Q: The target is a DUF982 domain-containing protein from the Rhizobium/Agrobacterium group: MIIVLMIAEANHAIAPLKIEWGSFETLSTVEGLARCLIDQWPADCTTDAYVTALMVCAAVLTGGDEDTAEDARAAFVDAAHEVGLSVSPDDDFI

The starting binder is a nanobody, numbered sequentially along its chain: QVQLVESGGGLVQAGGSLRLSCAASGRTSSIHSMGWFRQAPGKERDIVAAIIINRGATYYADSVKGRFTISRDNAKNTVYLQMNSLKPEDTAVYYCNALFSPLDSDGELMSWGQGTQVTVSS

Modelled complex:
């Protein structure tokens, strides 16, 4: 069922990212990226890139074909870099 | 739960204007951002504009910059999309979206309206 598959895809996997602020956790899903943007982002760092990253995450989680989990990850990294937040690949987490 | 209701869609000639509204009801204190997406026939749902409720920071897709304005009514839980200089390429179903800062980790991340049709004729 397409509807069932869309529900099962709510946790879209990404190549892991280690964040060096907030919870200092490794993010491994698009939902994790979105929750970090919403709950752990510094309040004075909401730039155009931040809003783009949040909206790409939302688009991926709705099940559209155009935006991918890796698009969300790339947008997240761009947003973090713009405001000087440290984020890096965490390949050892795999 | 939050419910979103869009209104203001319709048929308009190219160069015209429309104003879309999205009224939120229910547990609206959890809303982090509101925005508009659109989906043209045979295309994917694309971001149009968004606003971060507590900061007022806004985002616009390149294709609508300078023509569309997103705004919020401070006295109401309503977000507006003022669409000016409309083009046939703006024809789509427009959906309101809300992202939530959930009270717990199991809360819903987002909600969608039912959509409102915008048709721009040449």
């Amino acid at each position: 069922m397409i509807i069932v598959l869309m529900i099962a895809e709510a946790n879209h996997a990404i190549a892991p990212l280690k964040i060096e602020w907030g919870s200092f956790e490794t993010l491994s899903t698009v939902e994790g990226l979105a929750r970090c943007l919403i709950d752990q982002w510094p309040a004075d760092c909401t730039t155009d890139a931040y809003v783009t990253a949040l909206m790409v995450c939302a688009a991926v989680l709705t099940g559209g074909d155009e935006d991918t989990a890796e698009d969300a990850r790339a947008a997240f990294v761009d947003a973090a870099h713009e405001v000087g937040l440290s984020v890096s690949p965490d390949d050892d987490f795999i | 739960q939050v419910q979103l209701v869009e209104s203001g869609g319709g048929l308009v000639q190219a160069g015209g204007s429309l104003r879309l509204s999205c009224a939120a009801s229910g547990r609206t204190s959890s809303i982090h951002s509101m925005g508009w997406f659109r989906q043209a026939p045979g295309k994917e749902r694309d971001i149009v504009a968004a606003i971060i409720i507590n900061r007022g920071a806004t985002y616009y897709a390149d294709s609508v910059k300078g023509r569309f304005t997103i705004s919020r009514d401070n006295a109401k839980n309503t977000v507006y999309l003022q669409m000016n200089s409309l083009k046939p390429e703006d024809t789509a179903v427009y959906y309101c979206n809300a992202l939530f800062s959930p009270l717990d980790s199991d809360g819903e991340l987002m909600s969608w309206g039912q959509g409102t049709q915008v048709t721009v004729s040449s």

How does it sit?

A: All structures and changes in binding here are predictions, not measurements. The binder's framework residues F37, I47 and W112, with A50 and Y59 of CDR2, cover the target helix running through V51, M55 and T62. CDR3 meets that helix through L99 and M110, and reaches a second target helix at A34, R35 and D39. H32 of CDR1 touches target I38 and Y50. This design is our first baseline.

Q: In CDR3, L99 packs against target L54 and A58, and L109 against target A34. True or false: a design with L99S and L109A binds about as well as the baseline?

A: False; predicted binding is far worse, and no reliable pose emerges. Shortening both leucines probably removes much of the loop's hydrophobic grip, though their shares cannot be separated here.

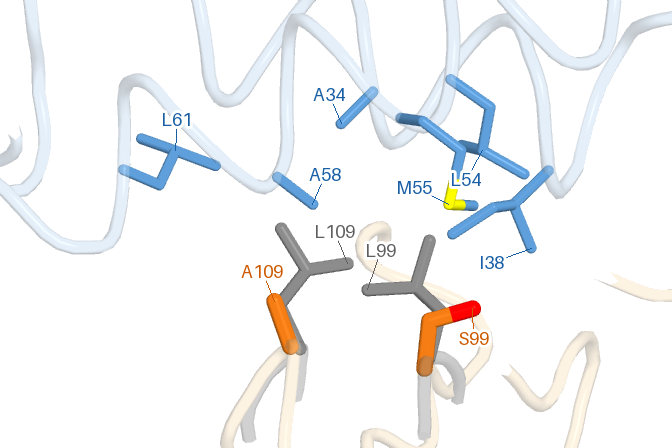
L99S and L109A overlaid on the earlier pose near target A34, L54 and A58, with old side chains gray, new ones orange and target residues blue. Here and below, any dashes link polar atoms that lie close in one sampled model; the discussion ignores those that don't recur across predictions.

Q: The backbone of CDR3's G107 hydrogen-bonds to target R35. Say we engineer in G107N: gain, loss or no real change?

A: No real change is predicted, so the baseline stands. Asparagine keeps the same bond, which needs no particular side chain.

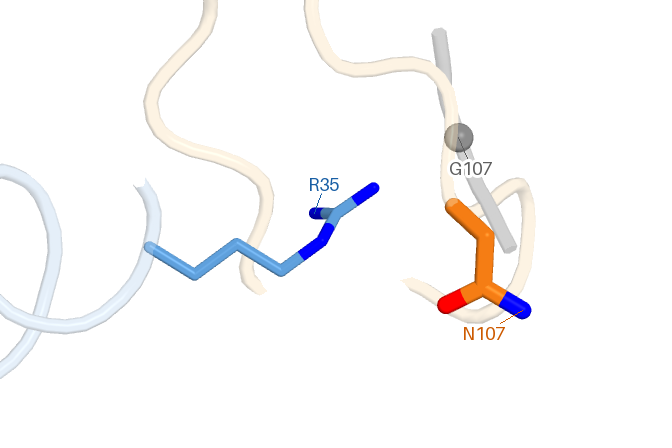
G107N beside target R35.

Q: Y59 in CDR2 lies against target V51 and T52. How does Y59M affect affinity?

A: Predicted affinity increases, and this becomes the baseline. Methionine keeps both contacts, while binder A57 gains one with target T46. A flexible side chain may let CDR2 settle differently.

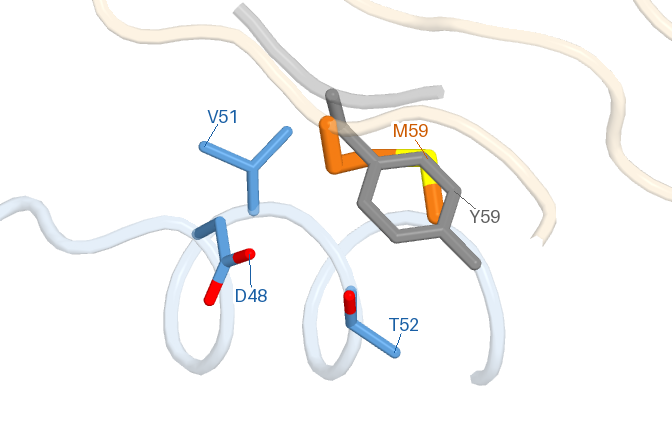
Y59M with target D48, V51 and T52.

Q: Next come M59Y, at that same V51 and T52 patch, and P102G, where the CDR3 proline only grazes target R35 and D39. Is binding about equal?

A: No, it is predicted to be better, and both mutations carry forward. G102 makes a backbone hydrogen bond to target D39, and Y59 now also reaches target M55. Binder F37 and R45 gain contacts with target A58 and T62 respectively, while A57 leaves target T46 and L99 leaves target M55.

This design differs from the start only by P102G, so glycine appears responsible for the advance. Unlike proline, it has a backbone NH to donate, and it lets the loop bend more freely.

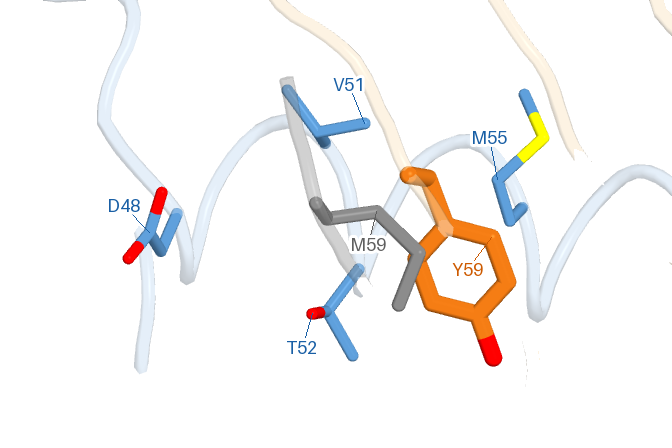
M59Y with target D48, V51, T52 and M55.

Q: In CDR2, A50 rests on target M55, and T58 brushes target V51. Gain, loss or neither for A50M with T58P?

A: A predicted loss, so neither is kept. M50 only skims target V51, L54 and M55, P58 makes no lasting contact, and binder F37 loses target A58. Methionine may be too bulky here, or proline may distort the strand.

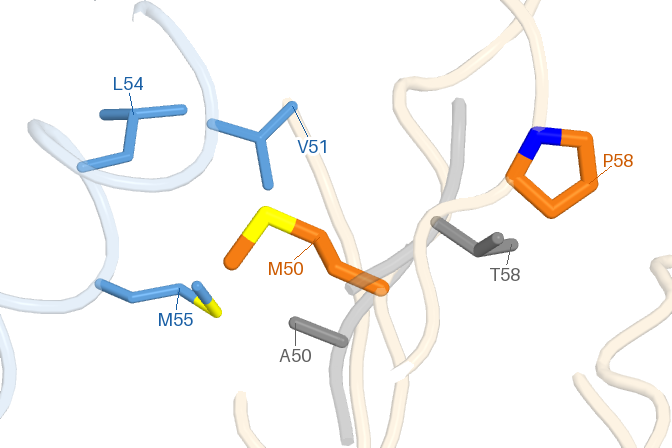
A50M and T58P near target V51, L54 and M55.

Q: R55 in CDR2 touches target A43 and hydrogen-bonds to its backbone. What is the effect of R55N?

A: There is no discernible effect on predicted affinity, and arginine stays. N55 bonds to target T46 instead, and binder F100 gains a backbone bond to target R35. One polar contact with this target loop seems to replace another.

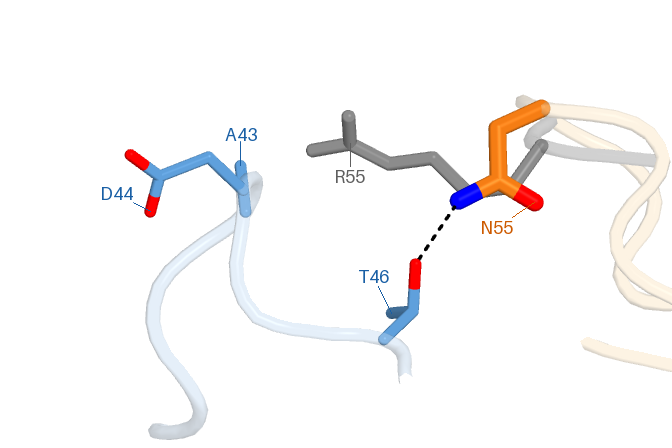
R55N near target A43, D44 and T46.

Q: Y59 covers target V51, T52 and M55, while S101 in CDR3 scarcely meets target I38 and D39. Y59F with S101K matches the baseline: true or false?

A: False; the design is expected to bind worse and is dropped. F59 keeps target V51 and T52 but trades M55 for D48. K101 forms no salt bridge with nearby target D39. Binder F100 and E108 gain backbone bonds to target R35, apparently without compensating. Either mutation could be the cause.

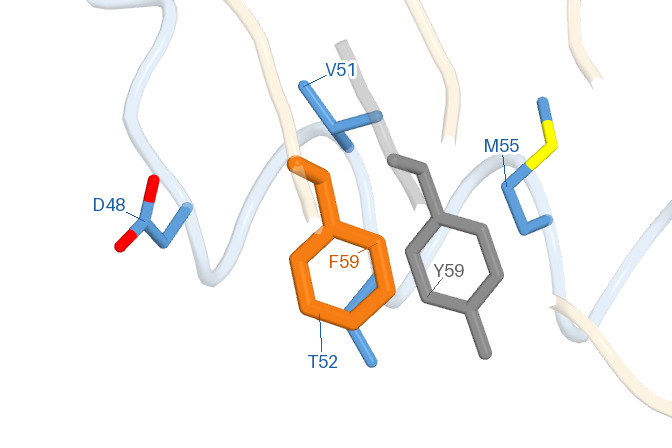
Y59F with target D48, V51, T52 and M55.

Q: Suppose those same two residues, with the same contacts, instead undergo Y59D and S101N. Does binding rise, fall or hold?

A: It falls steeply in the prediction, leaving the baseline unchanged. D59 hydrogen-bonds to target T52, but loses target M55 and sits close to target D48. Repulsion between the two acids is a plausible cause, although N101, which makes only glancing contacts, may contribute.

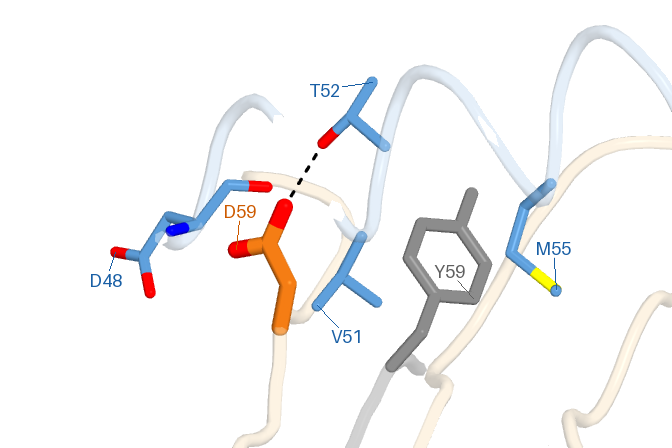
Y59D with target D48, V51, T52 and M55.

Q: In CDR3, F100 grazes target I38, and S101 grazes target I38 and D39. How would you evaluate F100L with S101Y?

A: Computed affinity increases, making this the baseline. Y101 packs against target I38, and the L100 backbone bonds to target R35, though binder I47 loses target M55. A broad aromatic ring should cover an isoleucine better than serine does, but the gain belongs to the pair.

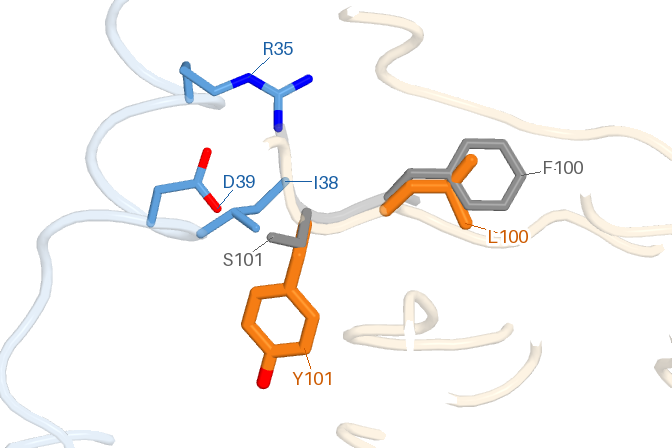
F100L and S101Y with target R35, I38 and D39.

Q: Y101 now lies on target I38, and G102 bonds to target D39. Does a design with Y101S and G102P bind about equally?

A: No, it is predicted to bind worse, so both residues stay. Serine hardly reaches target I38, and proline touches target D39 without the hydrogen bond. The backbone bond to target R35 passes from binder L100 to G107. Leucine at 100 evidently cannot sustain the gains without these neighbors.

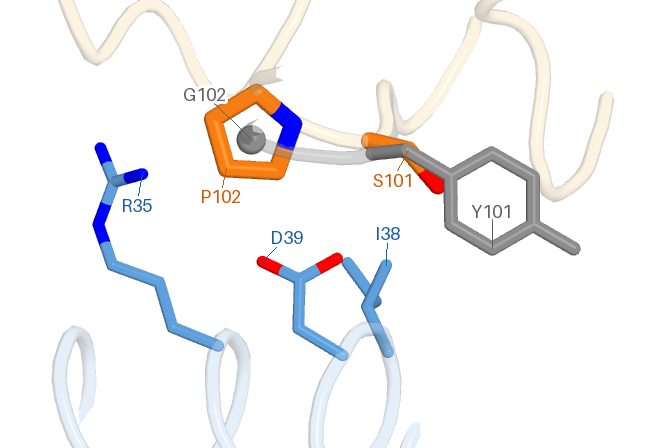
Y101S and G102P with target R35, I38 and D39.

Q: L109 contacts target A34. If we introduce L109G alone, is there a gain, a loss or no real change?

A: A large predicted loss, and leucine stays. Glycine only brushes target M6 and R35, while binder I52 picks up target V51. This single mutation suggests that L109 is an anchor, supplying hydrophobic packing and perhaps steadying the loop.

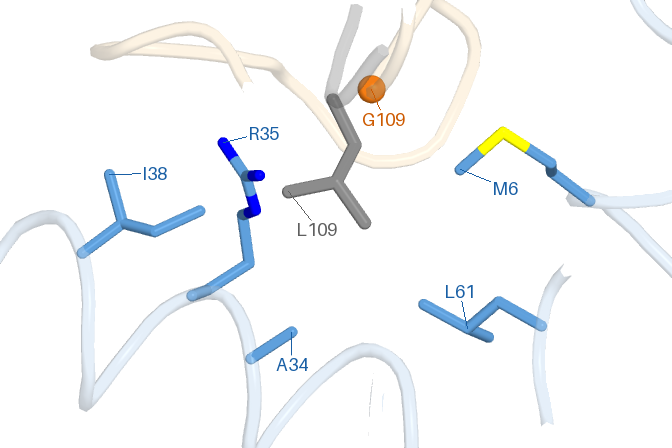
L109G near target M6, A34, R35, I38 and L61.

Q: N54 in CDR2 has no persistent target contact, and G107 now just grazes target R35. What do N54R and G107N do to affinity?

A: Nothing discernible in the prediction, and neither is adopted. R54 also finds no steady partner, and N107 makes a backbone bond to target R35. Both side chains seem peripheral.

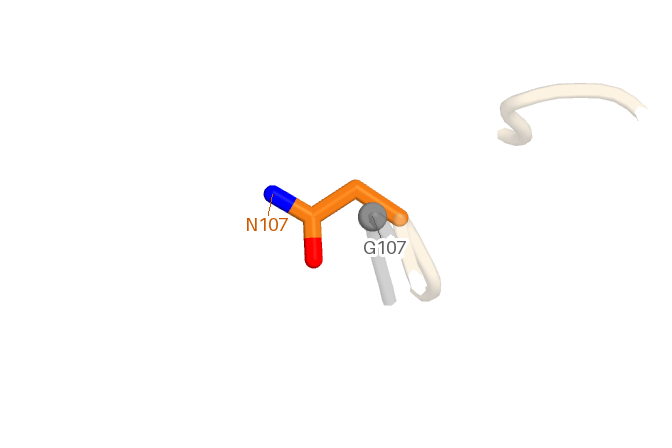
G107N, with no target residue near enough to draw.

Q: A50 sits against target M55, and A57, also in CDR2, lightly touches target V51. Is it true that A50K with A57N binds much like the baseline?

A: It is false; modelled binding is far worse, and both alanines remain. K50 still meets target M55, while N57 packs against target V51 and bonds to the backbone of target T46. However, binder F37 and L99 lose target A58, and Y59 loses target T52. A long, charged lysine against this hydrophobic helix may displace its neighbors, though N57 is not ruled out.

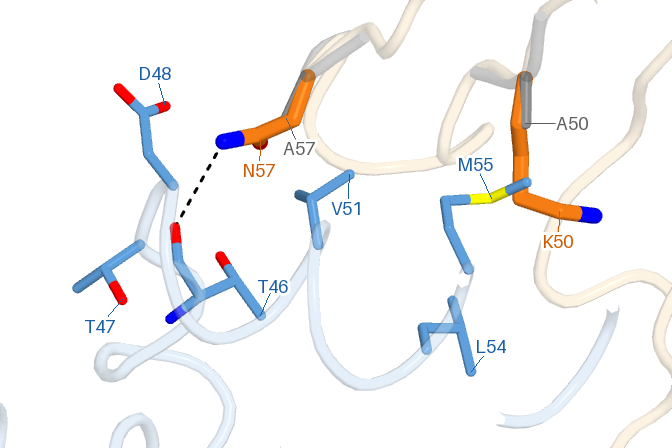
A50K and A57N near target T46, V51, L54 and M55.

Q: Y59 spans target V51, T52 and M55, and L99 contacts target L54 and A58. Say we make Y59W and L99E: gain, loss or neither?

A: The prediction is a heavy loss, so the baseline holds. W59 keeps target V51 and hydrogen-bonds to T52, but gives up M55. E99 retains only target L54, and binder F37 and R45 lose target T62. Placing a carboxylate on a nonpolar surface is probably costly, and the larger ring may also fit poorly.

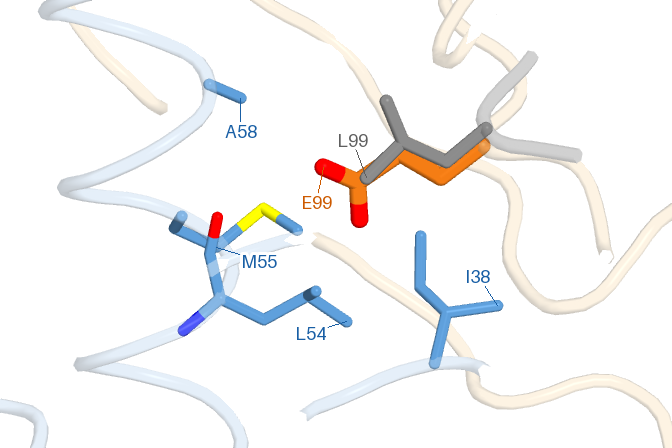
L99E with target I38, L54, M55 and A58.

Q: L100 bonds through its backbone to target R35, and Y101 covers target I38. Assess L100W with Y101K.

A: Predicted affinity drops sharply, and both are discarded. W100 preserves the backbone bond, but K101 only skims target R35, I38 and D39. Losing the ring's packing may explain this, as may tryptophan's bulk. Again, lysine finds no salt bridge with target D39.

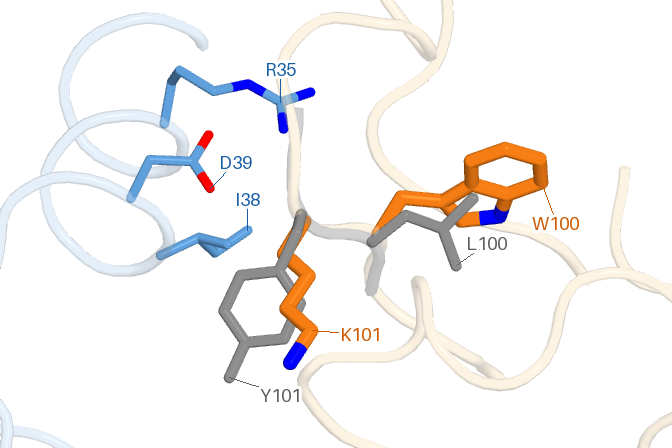
L100W and Y101K with target R35, I38 and D39.

Q: Take Y59L alone, replacing the ring that touches target V51, T52 and M55. About equal binding, true or false?

A: False; it is predicted to bind worse, and tyrosine stays. Leucine reaches only target V51. Binder F37 loses target A58 and T62, R45 loses T62 too, and E44 approaches the like-charged target E66. Hydrophobicity alone seems insufficient: tyrosine and unbranched methionine both reach target T52, whereas the shorter, branched leucine does not.

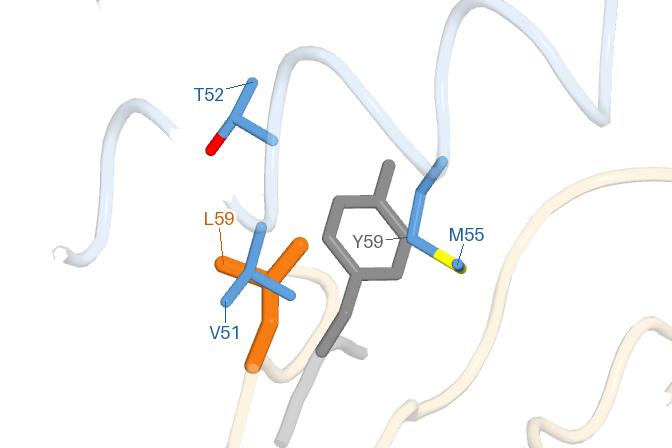
Y59L with target V51, T52 and M55.

Q: Which design is best overall?

A: The one carrying F100L, S101Y and P102G, all in CDR3. It is predicted to bind far better than the start, with a confidently modelled interface.

Its sequence is: QVQLVESGGGLVQAGGSLRLSCAASGRTSSIHSMGWFRQAPGKERDIVAAIIINRGATYYADSVKGRFTISRDNAKNTVYLQMNSLKPEDTAVYYCNALLYGLDSDGELMSWGQGTQVTVSS

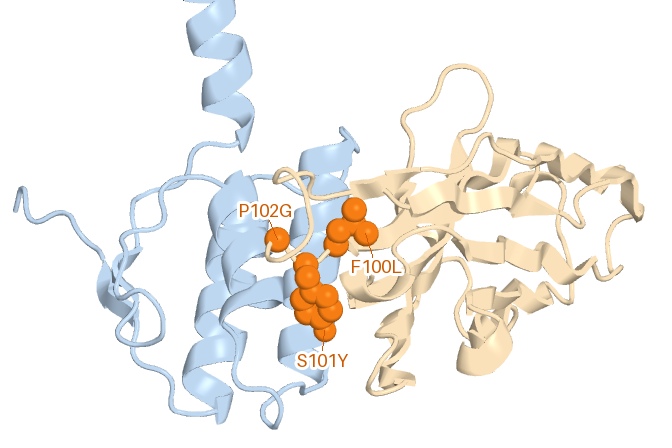
The final complex, with the target pale blue, the binder pale orange and side chains that differ from the start as orange spheres.

Q: What does this target want from a binder?

A: The predictions favor broad hydrophobic cover of the target helix from V51 to T62. That means a small A50 against target M55, leucine at binder 99 against target L54 and A58, and tyrosine or perhaps methionine at binder 59 across target V51 and T52. Binder F37, M110 and W112 complete the cover, though they are never varied.

On the other helix, they favor L109 against target A34, an aromatic Y101 on target I38, and backbone hydrogen bonds from L100 to target R35 and from a flexible G102 to target D39. Binder positions 54, 55 and 107 tolerate the polar replacements tried, without predicted gain.

Avoid stripping the side chain from binder 109, leucine at 59 and proline at 102. Paired mutations also argue, less directly, against long side chains at binder 50, acids at 59 or 99, serine at 99 and lysine at 101.